# Nanobody variants against a bacterial DUF3293 domain-containing protein

Target, a bacterial DUF3293 domain-containing protein: MNPVYFETHFKTPTYIKNWPNEFAIITAYATTGEVWTEERNNQADNNLKSELLKQSGWVERLIGYSPTTGHAEPGWATAISFDIACNIGQLFYQDAIYYVESNQLYVSFCDHRRFKVFVESFQARIESRL

Starting nanobody, numbered sequentially along the chain: EVQLVESGGGLVKPGGSLRLSCAASGFTFSTYAMAWFRQAPGKEREFVSAIDWDDFTIYADSVKGRFTISRDNAKNSLYLQMNSLRAEDTAVYYCAAIGSGRYRDWSSASVVWGQGTLVTVSS

Backbone model:
Amino acid sequence: MNPVYFETHFKTPTYIKNWPNEFAIITAYATTGEVWTEERNNQADNNLKSELLKQSGWVERLIGYSPTTGHAEPGWATAISFDIACNIGQLFYQDAIYYVESNQLYVSFCDHRRFKVFVESFQARIESRL
Amino acid sequence: EVQLVESGGGLVKPGGSLRLSCAASGFTFSTYAMAWFRQAPGKEREFVSAIDWDDFTIYADSVKGRFTISRDNAKNSLYLQMNSLRAEDTAVYYCAAIGSGRYRDWSSASVVWGQGTLVTVSS
């Protein structure tokens, strides 16, 4: 698994008062060395949000970033099961997704290699804009 | 035609403060994401801080709580307020800009770089 997956921090553009006990963090932006237009990225992002809203009544924006490289991309936090999250990640061409369970942050491949690998406590990795 | 010009570097004692500026021209400043990077002698360039067009900010762990990034769209300017400076903050500081969208890849060929301003933190 790529070491950069373990560096990721998250920031929300809005304050989130109550985080669910279990939720996934998923992106639809181009990954794995591909370059997509801004329009294609935005369309994929909107399509992901729509798909997540079919699965859950709780879908919130956050930004994943590397404090080492400054690389950042938008994603969605959503209260769905781990297996559903991985299936949606595959649908949107993602190598990996993040999963939070009882304030523990995990990363996993989306495909048949899926397995929650511990990263750190979620509270140590999340900050609010406010 | 796109240009970024850094200023405000200099010599400062440990514990001191310094404010860097970056004047931007040749693009619609208010739509770009901006960042500060730094490079110490003999080391790779490293990320310091970034700010989106909507003032969403991120910081490297090593500077969080000590440095503050800000922008002034009316002046086409980016700033870095550096407080509680340490010897390890000694570096050439670079201003960087990347176009619209929320996806940020600072290794991209589309990133525009300034020429840098030297900050030396020494007794």

Every structure and outcome described here was predicted by computation, and none was measured.

## CDR2 and CDR3 side chains

The first variant carried Phe56Tyr, in the nanobody's CDR2, and was strongly disfavored by the calculation. In the starting design, Phe56 lay against Lys11 and Ile63 of the target, whereas the tyrosine variant could not be placed on the target reliably. Tyrosine differs only by a hydroxyl, so the site may have had little room at the tip of the ring, or no partner for a buried polar group. The starting sequence remained the working design.

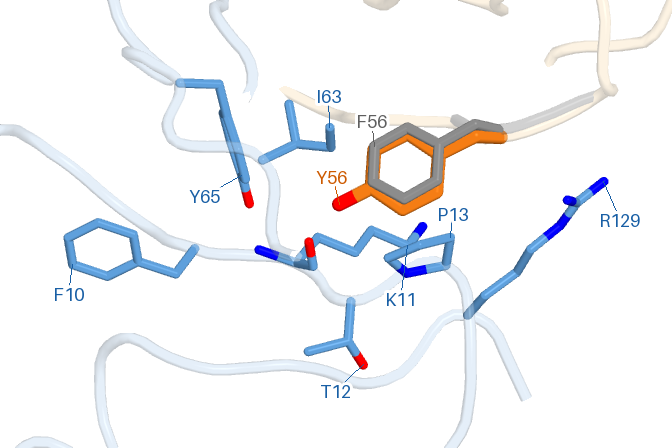
Phe56Tyr laid onto the earlier design's pose near target Lys11, Pro13 and Ile63, with the old side chain in gray, the new one in orange and target residues in blue. Throughout, dashed lines are the polar contacts of just the one model drawn; the text follows the consensus of the predictions, so the two can differ.

Pairing Phe56Leu in CDR2 with Tyr103Phe in CDR3 was also heavily disfavored. The binder's Tyr103 had rested on target Tyr29, His71 and Glu73, but the variant gave no dependable complex for comparison. Leucine kept position 56 hydrophobic while giving up the flat ring, and phenylalanine removed the hydroxyl at 103. Either change could have been responsible, and neither was kept.

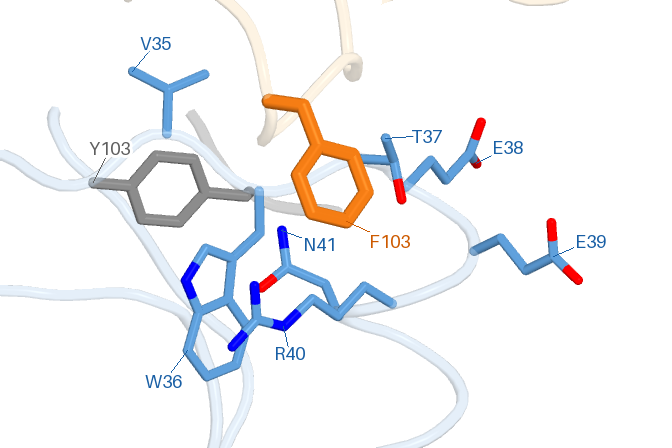
Tyr103Phe laid onto the earlier design's pose, with the target stretch from Val35 to Asn41.

Ser100Asp and Arg104Trp, made together in CDR3, were favored by the calculation. Like the arginine before it, Trp104 packed against target Ala72 and shared a main-chain hydrogen bond with it, although a backbone hydrogen bond to target His71 was absent from this model. Elsewhere, binder Trp106 gained packing against His71, and framework Phe47 lost its contact with target Pro67.

Ser100 had only grazed target Glu38, and aspartate put a like charge beside it, which offered no obvious benefit. A broad indole covering the small alanine was one plausible source of the gain, but the two mutations were not separated. Both entered the working design.

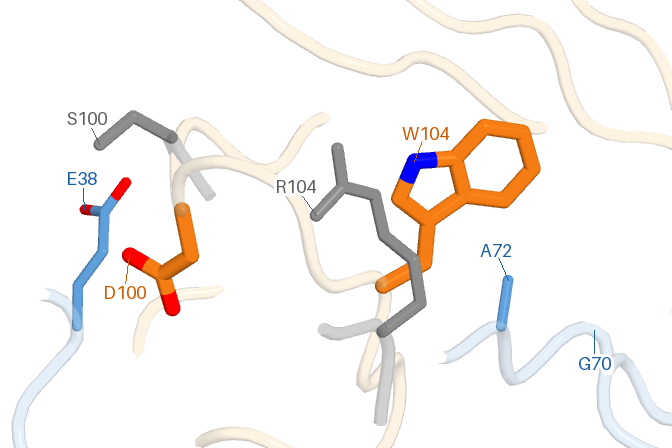
Arg104Trp and Ser100Asp, with target Glu38, Gly70 and Ala72.

The calculation strongly disfavored Asp105Pro, at the next position in CDR3. Asp105 had made only glancing contact with target His71, yet with proline there was no convincing binding mode. Proline restricts the backbone and removes its amide hydrogen, so it may have distorted the segment that presented the binder's Trp104 and Trp106 to the target. Aspartate stayed.

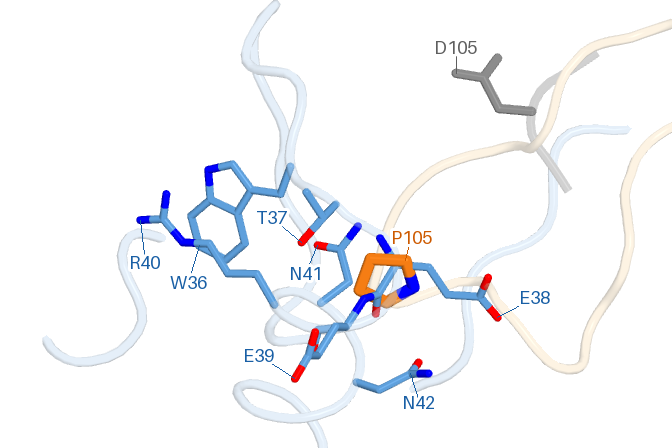
Asp105Pro laid onto the earlier design's pose, with target residues Trp36 through Asn42.

Ile58Arg, in CDR2, was disfavored by a wide margin. Ile58 had sat against Tyr65 and Gly70 of the target, and the placement of the arginine variant was too uncertain to assign contacts. An aromatic ring beside a glycine offers a close, uncharged surface, which probably suited a compact hydrocarbon better than a long, charged side chain. The mutation was dropped.

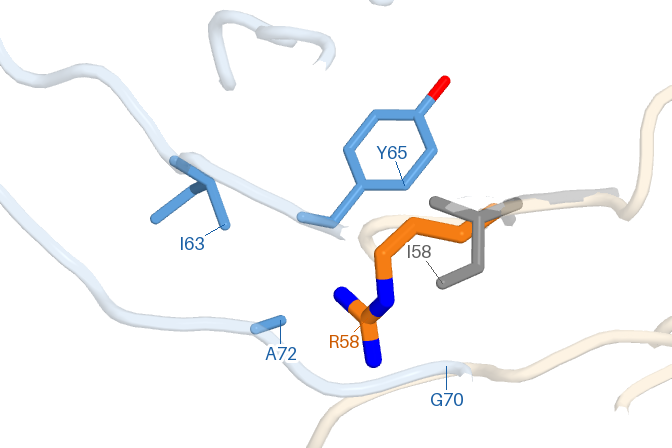
Ile58Arg, with target Ile63, Tyr65, Gly70 and Ala72.

## Along the CDR3 loop

The combination of Arg102Thr and Tyr103Phe was neither favored nor disfavored. In the working design, Arg102 packed against target Asn42 and Pro74, formed a salt bridge with Asp45 and hydrogen-bonded to Asn46, but it also lay near the like charge of target Arg61. Threonine replaced these interactions with hydrogen bonds to target Tyr29 and Asn42. The new bonds and the relief of repulsion may have offset the lost salt bridge.

Phe103 kept the packing against target Tyr29 and Glu73 that tyrosine had made. This suggested that the hydroxyl was dispensable and that Phe56Leu had been the likelier problem in the earlier pair, though Tyr103Phe was never tested alone. The working design did not change.

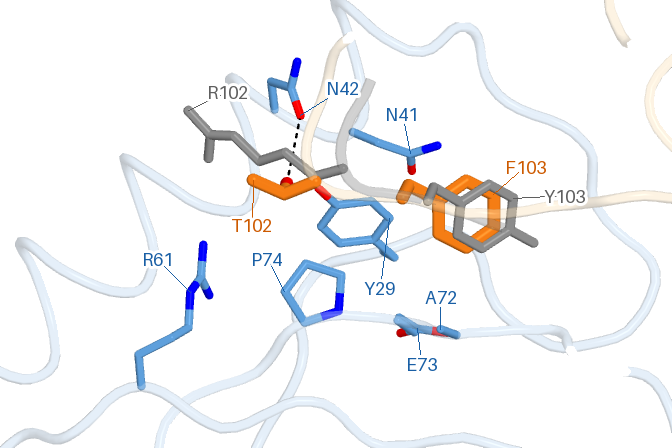
Arg102Thr and Tyr103Phe, with target Tyr29, Asn42, Arg61, Glu73 and Pro74.

Trp106Ser was sharply disfavored by the calculation. The binder's tryptophan had packed against target Gly70 and His71, hydrogen-bonding through its side chain to the Gly70 backbone and through its own backbone to His71. With serine, no trustworthy arrangement of the two proteins emerged. Serine can also donate a hydrogen bond, but it presumably lacked both the reach and the surface of the indole. Trp106 was retained.

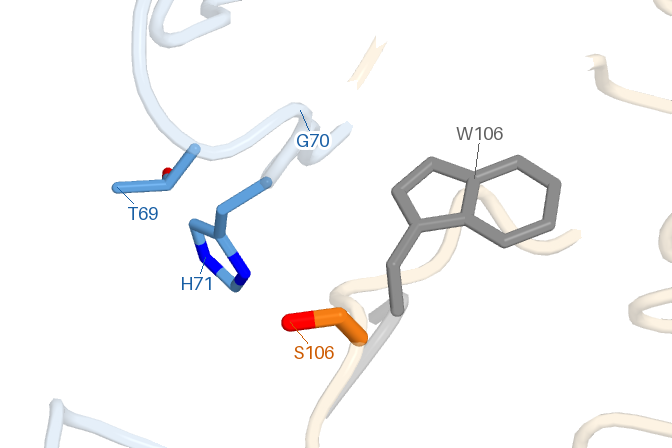
Trp106Ser, with target Thr69, Gly70 and His71.

Gly99Pro, near the start of CDR3, was favored. Neither glycine nor proline made lasting contact with the target. The changes appeared elsewhere: framework Lys64 gained a hydrogen bond to target Tyr65, and binder Trp106 stopped packing against target His71. These shifts did not clearly explain the result. Replacing the most flexible residue with the most constrained may have steadied the loop in a useful shape. Pro99 joined Asp100 and Trp104 in the working design.

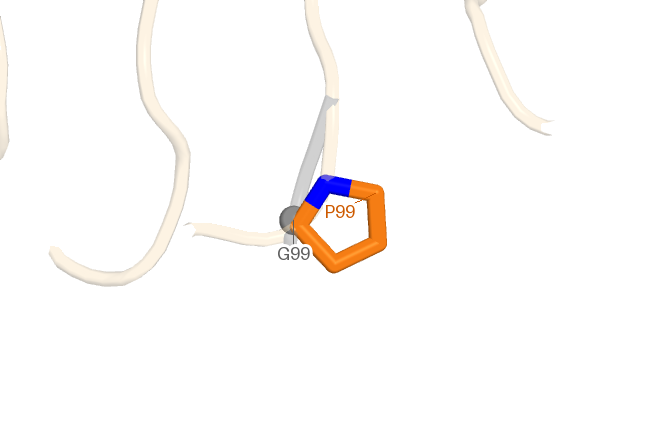
Gly99Pro, with no target residue close enough to be drawn.

## The target surface from Tyr65 to Ala72

The calculation disfavored Trp104Ala in the binder's CDR3. Alanine preserved the main-chain hydrogen bond with target Ala72 and made a backbone hydrogen bond to His71, but the packing against Ala72 disappeared. Binder Ile58 also lost contact with target Gly70, and binder Lys64 lost its bond to target Tyr65. Backbone pairing evidently did not supply everything at this position, and a larger side chain seemed to help seat the neighboring interface. The working design kept tryptophan.

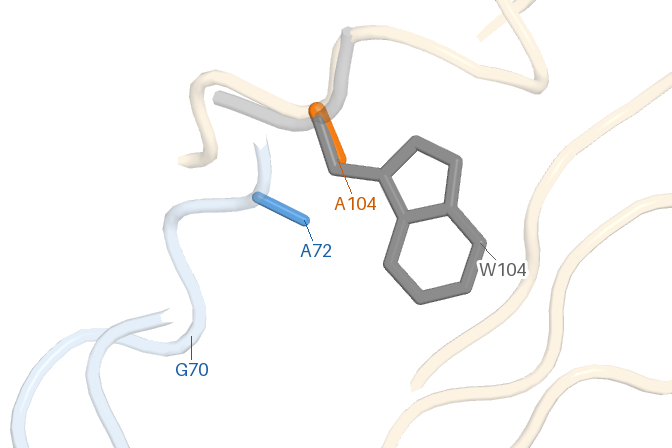
Trp104Ala, with target Gly70 and Ala72.

Ile58Thr, back in CDR2, was strongly disfavored. Where isoleucine had covered target Tyr65 and Gly70, threonine yielded no reliable docked structure. Threonine shares isoleucine's branching near the backbone but is smaller and polar. Taken with the arginine variant, this pointed to a need for hydrophobic bulk of about isoleucine's size, and Ile58 stayed.

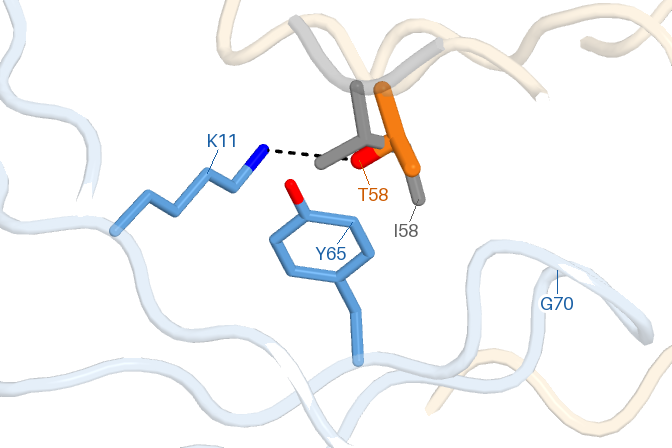
Ile58Thr, with target Lys11, Tyr65 and Gly70.

With Trp104Met, the calculation showed no real preference. Methionine reproduced both the main-chain hydrogen bond and the packing that the binder's tryptophan made with target Ala72. An aromatic ring therefore appeared unnecessary, provided that the side chain was long enough to cover the patch that alanine had left bare. The tie left Trp104 in place.

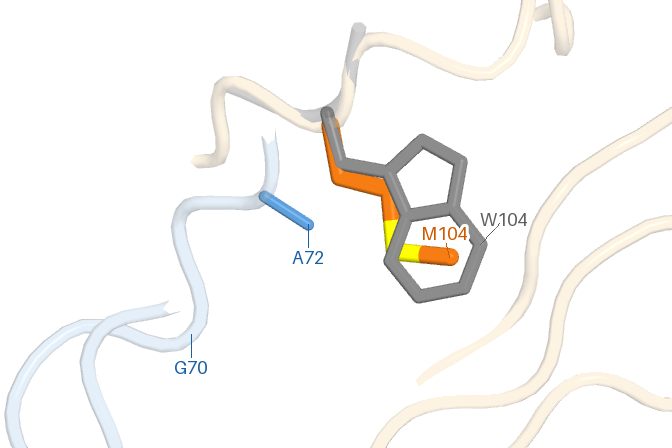
Trp104Met, with target Gly70 and Ala72.

Asp105Ser in CDR3 was disfavored. Both side chains merely brushed target His71, so the local contacts gave no explanation. Farther off, binder Phe56 lost the packing against target Pro13 that it had in the working design, binder Thr57 lost a hydrogen bond to target Lys11, and binder Lys64 lost its bond to target Tyr65. As with proline at this position, the cost may have come through loop shape and the way the whole nanobody sat. Serine was not carried forward.

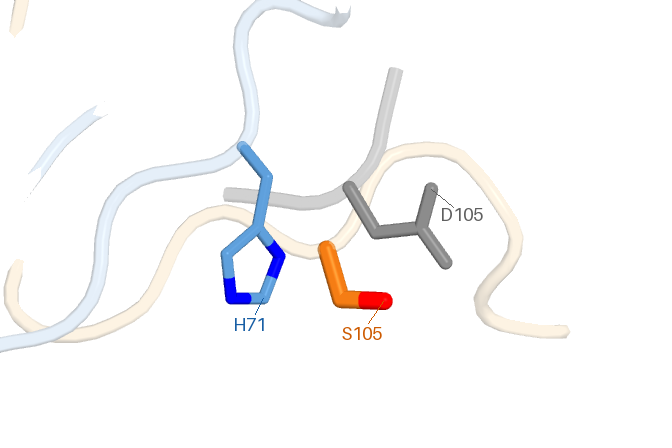
Asp105Ser, with target His71.

## Ring contacts in CDR2 and CDR3

Phe56Asp and Ile58Tyr, combined in CDR2, were heavily disfavored by the calculation. The original residues had together covered target Lys11, Pro13, Ile63, Tyr65 and Gly70, and the variant had no well-defined position on that surface. Aspartate could in principle pair with Lys11, but it brought a charge to a largely nonpolar contact, while tyrosine may have been too bulky at 58. Their separate effects were unknown, and both were discarded.

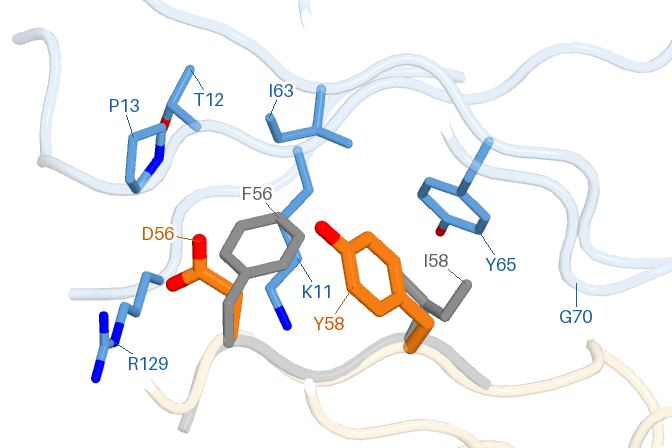
Phe56Asp and Ile58Tyr laid onto the earlier design's pose, with target Lys11, Pro13, Ile63, Tyr65 and Gly70.

A CDR3 variant with Gly101Tyr and Trp106Phe was disfavored. Tyr101 packed against target Glu38, which glycine had scarcely reached. Phe106, however, only skimmed target Thr69 and Gly70, losing tryptophan's packing and its hydrogen bond to the Gly70 backbone. Phenylalanine has no ring NH to donate, and a cost at 106 would agree with the serine result, although Tyr101 could also have contributed. Neither mutation was adopted.

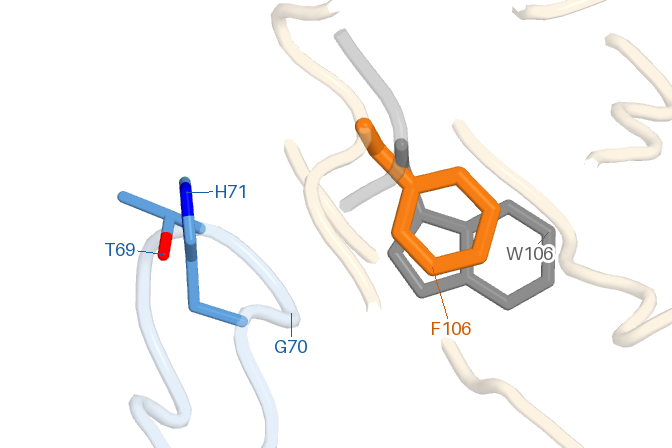
Trp106Phe, with target Thr69, Gly70 and His71.

Tyr103Ile, also in CDR3, was favored by the calculation. Tyrosine had lain against target Tyr29, His71 and Glu73, whereas isoleucine touched only Tyr29. Next to it, binder Arg102 gained a backbone hydrogen bond to target Glu38 and a hydrogen bond to target Asn42. The smaller side chain may have let the loop settle against that helix while preserving hydrophobic contact with Tyr29, so that a residue with less contact of its own improved its neighbor's fit. Ile103 was taken into the working design.

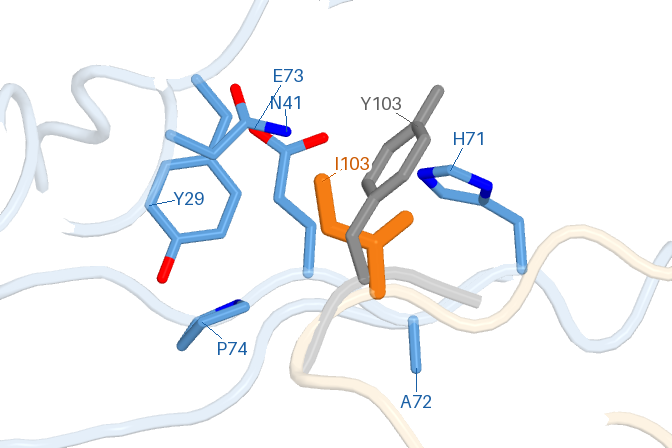
Tyr103Ile, with target Tyr29, His71, Glu73 and Pro74.

## The interface as a whole

The best design overall carried Gly99Pro, Ser100Asp, Tyr103Ile and Arg104Trp. The calculation strongly favored it over the start, and its interface was predicted with moderate confidence.

Final nanobody: EVQLVESGGGLVKPGGSLRLSCAASGFTFSTYAMAWFRQAPGKEREFVSAIDWDDFTIYADSVKGRFTISRDNAKNSLYLQMNSLRAEDTAVYYCAAIPDGRIWDWSSASVVWGQGTLVTVSS

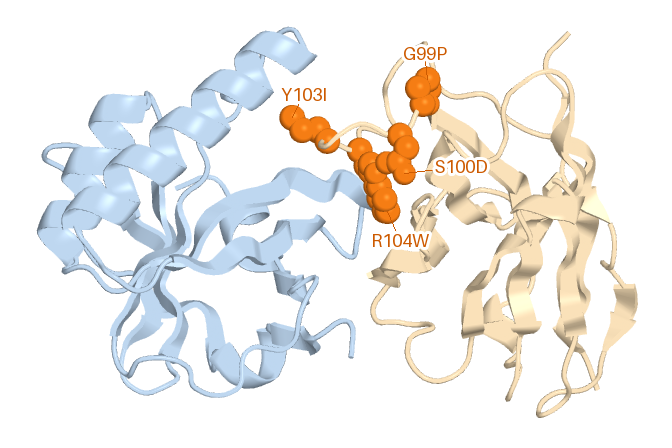
The whole final complex, with the target in pale blue, the binder in pale orange and the side chains that differ from the start as orange spheres.

In CDR2, the predictions favored closely fitted hydrophobic side chains: Phe56 against target Lys11, Pro13 and Ile63, and Ile58 against target Tyr65 and Gly70. Around them, binder Thr57 hydrogen-bonded to target Lys11, and binder Asp54 and Lys64 formed salt bridges with target Arg129 and Glu127, respectively, though these positions were never varied.

In CDR3, they favored tryptophan at 106 to cover and hydrogen-bond to target Gly70, a sizeable nonpolar residue such as tryptophan or methionine at 104 over target Ala72, and isoleucine rather than tyrosine at 103 beside target Tyr29. Proline at 99 and aspartate at 105 were preferred despite little direct contact, perhaps for loop shape. Position 102 appeared to accept different polar side chains, and the value of Asp100 alone remained unresolved.

The changes to avoid, according to the predictions, were added polarity or charge at 56 and 58, loss of the indole at 106, truncation to alanine at 104, and proline or serine at 105.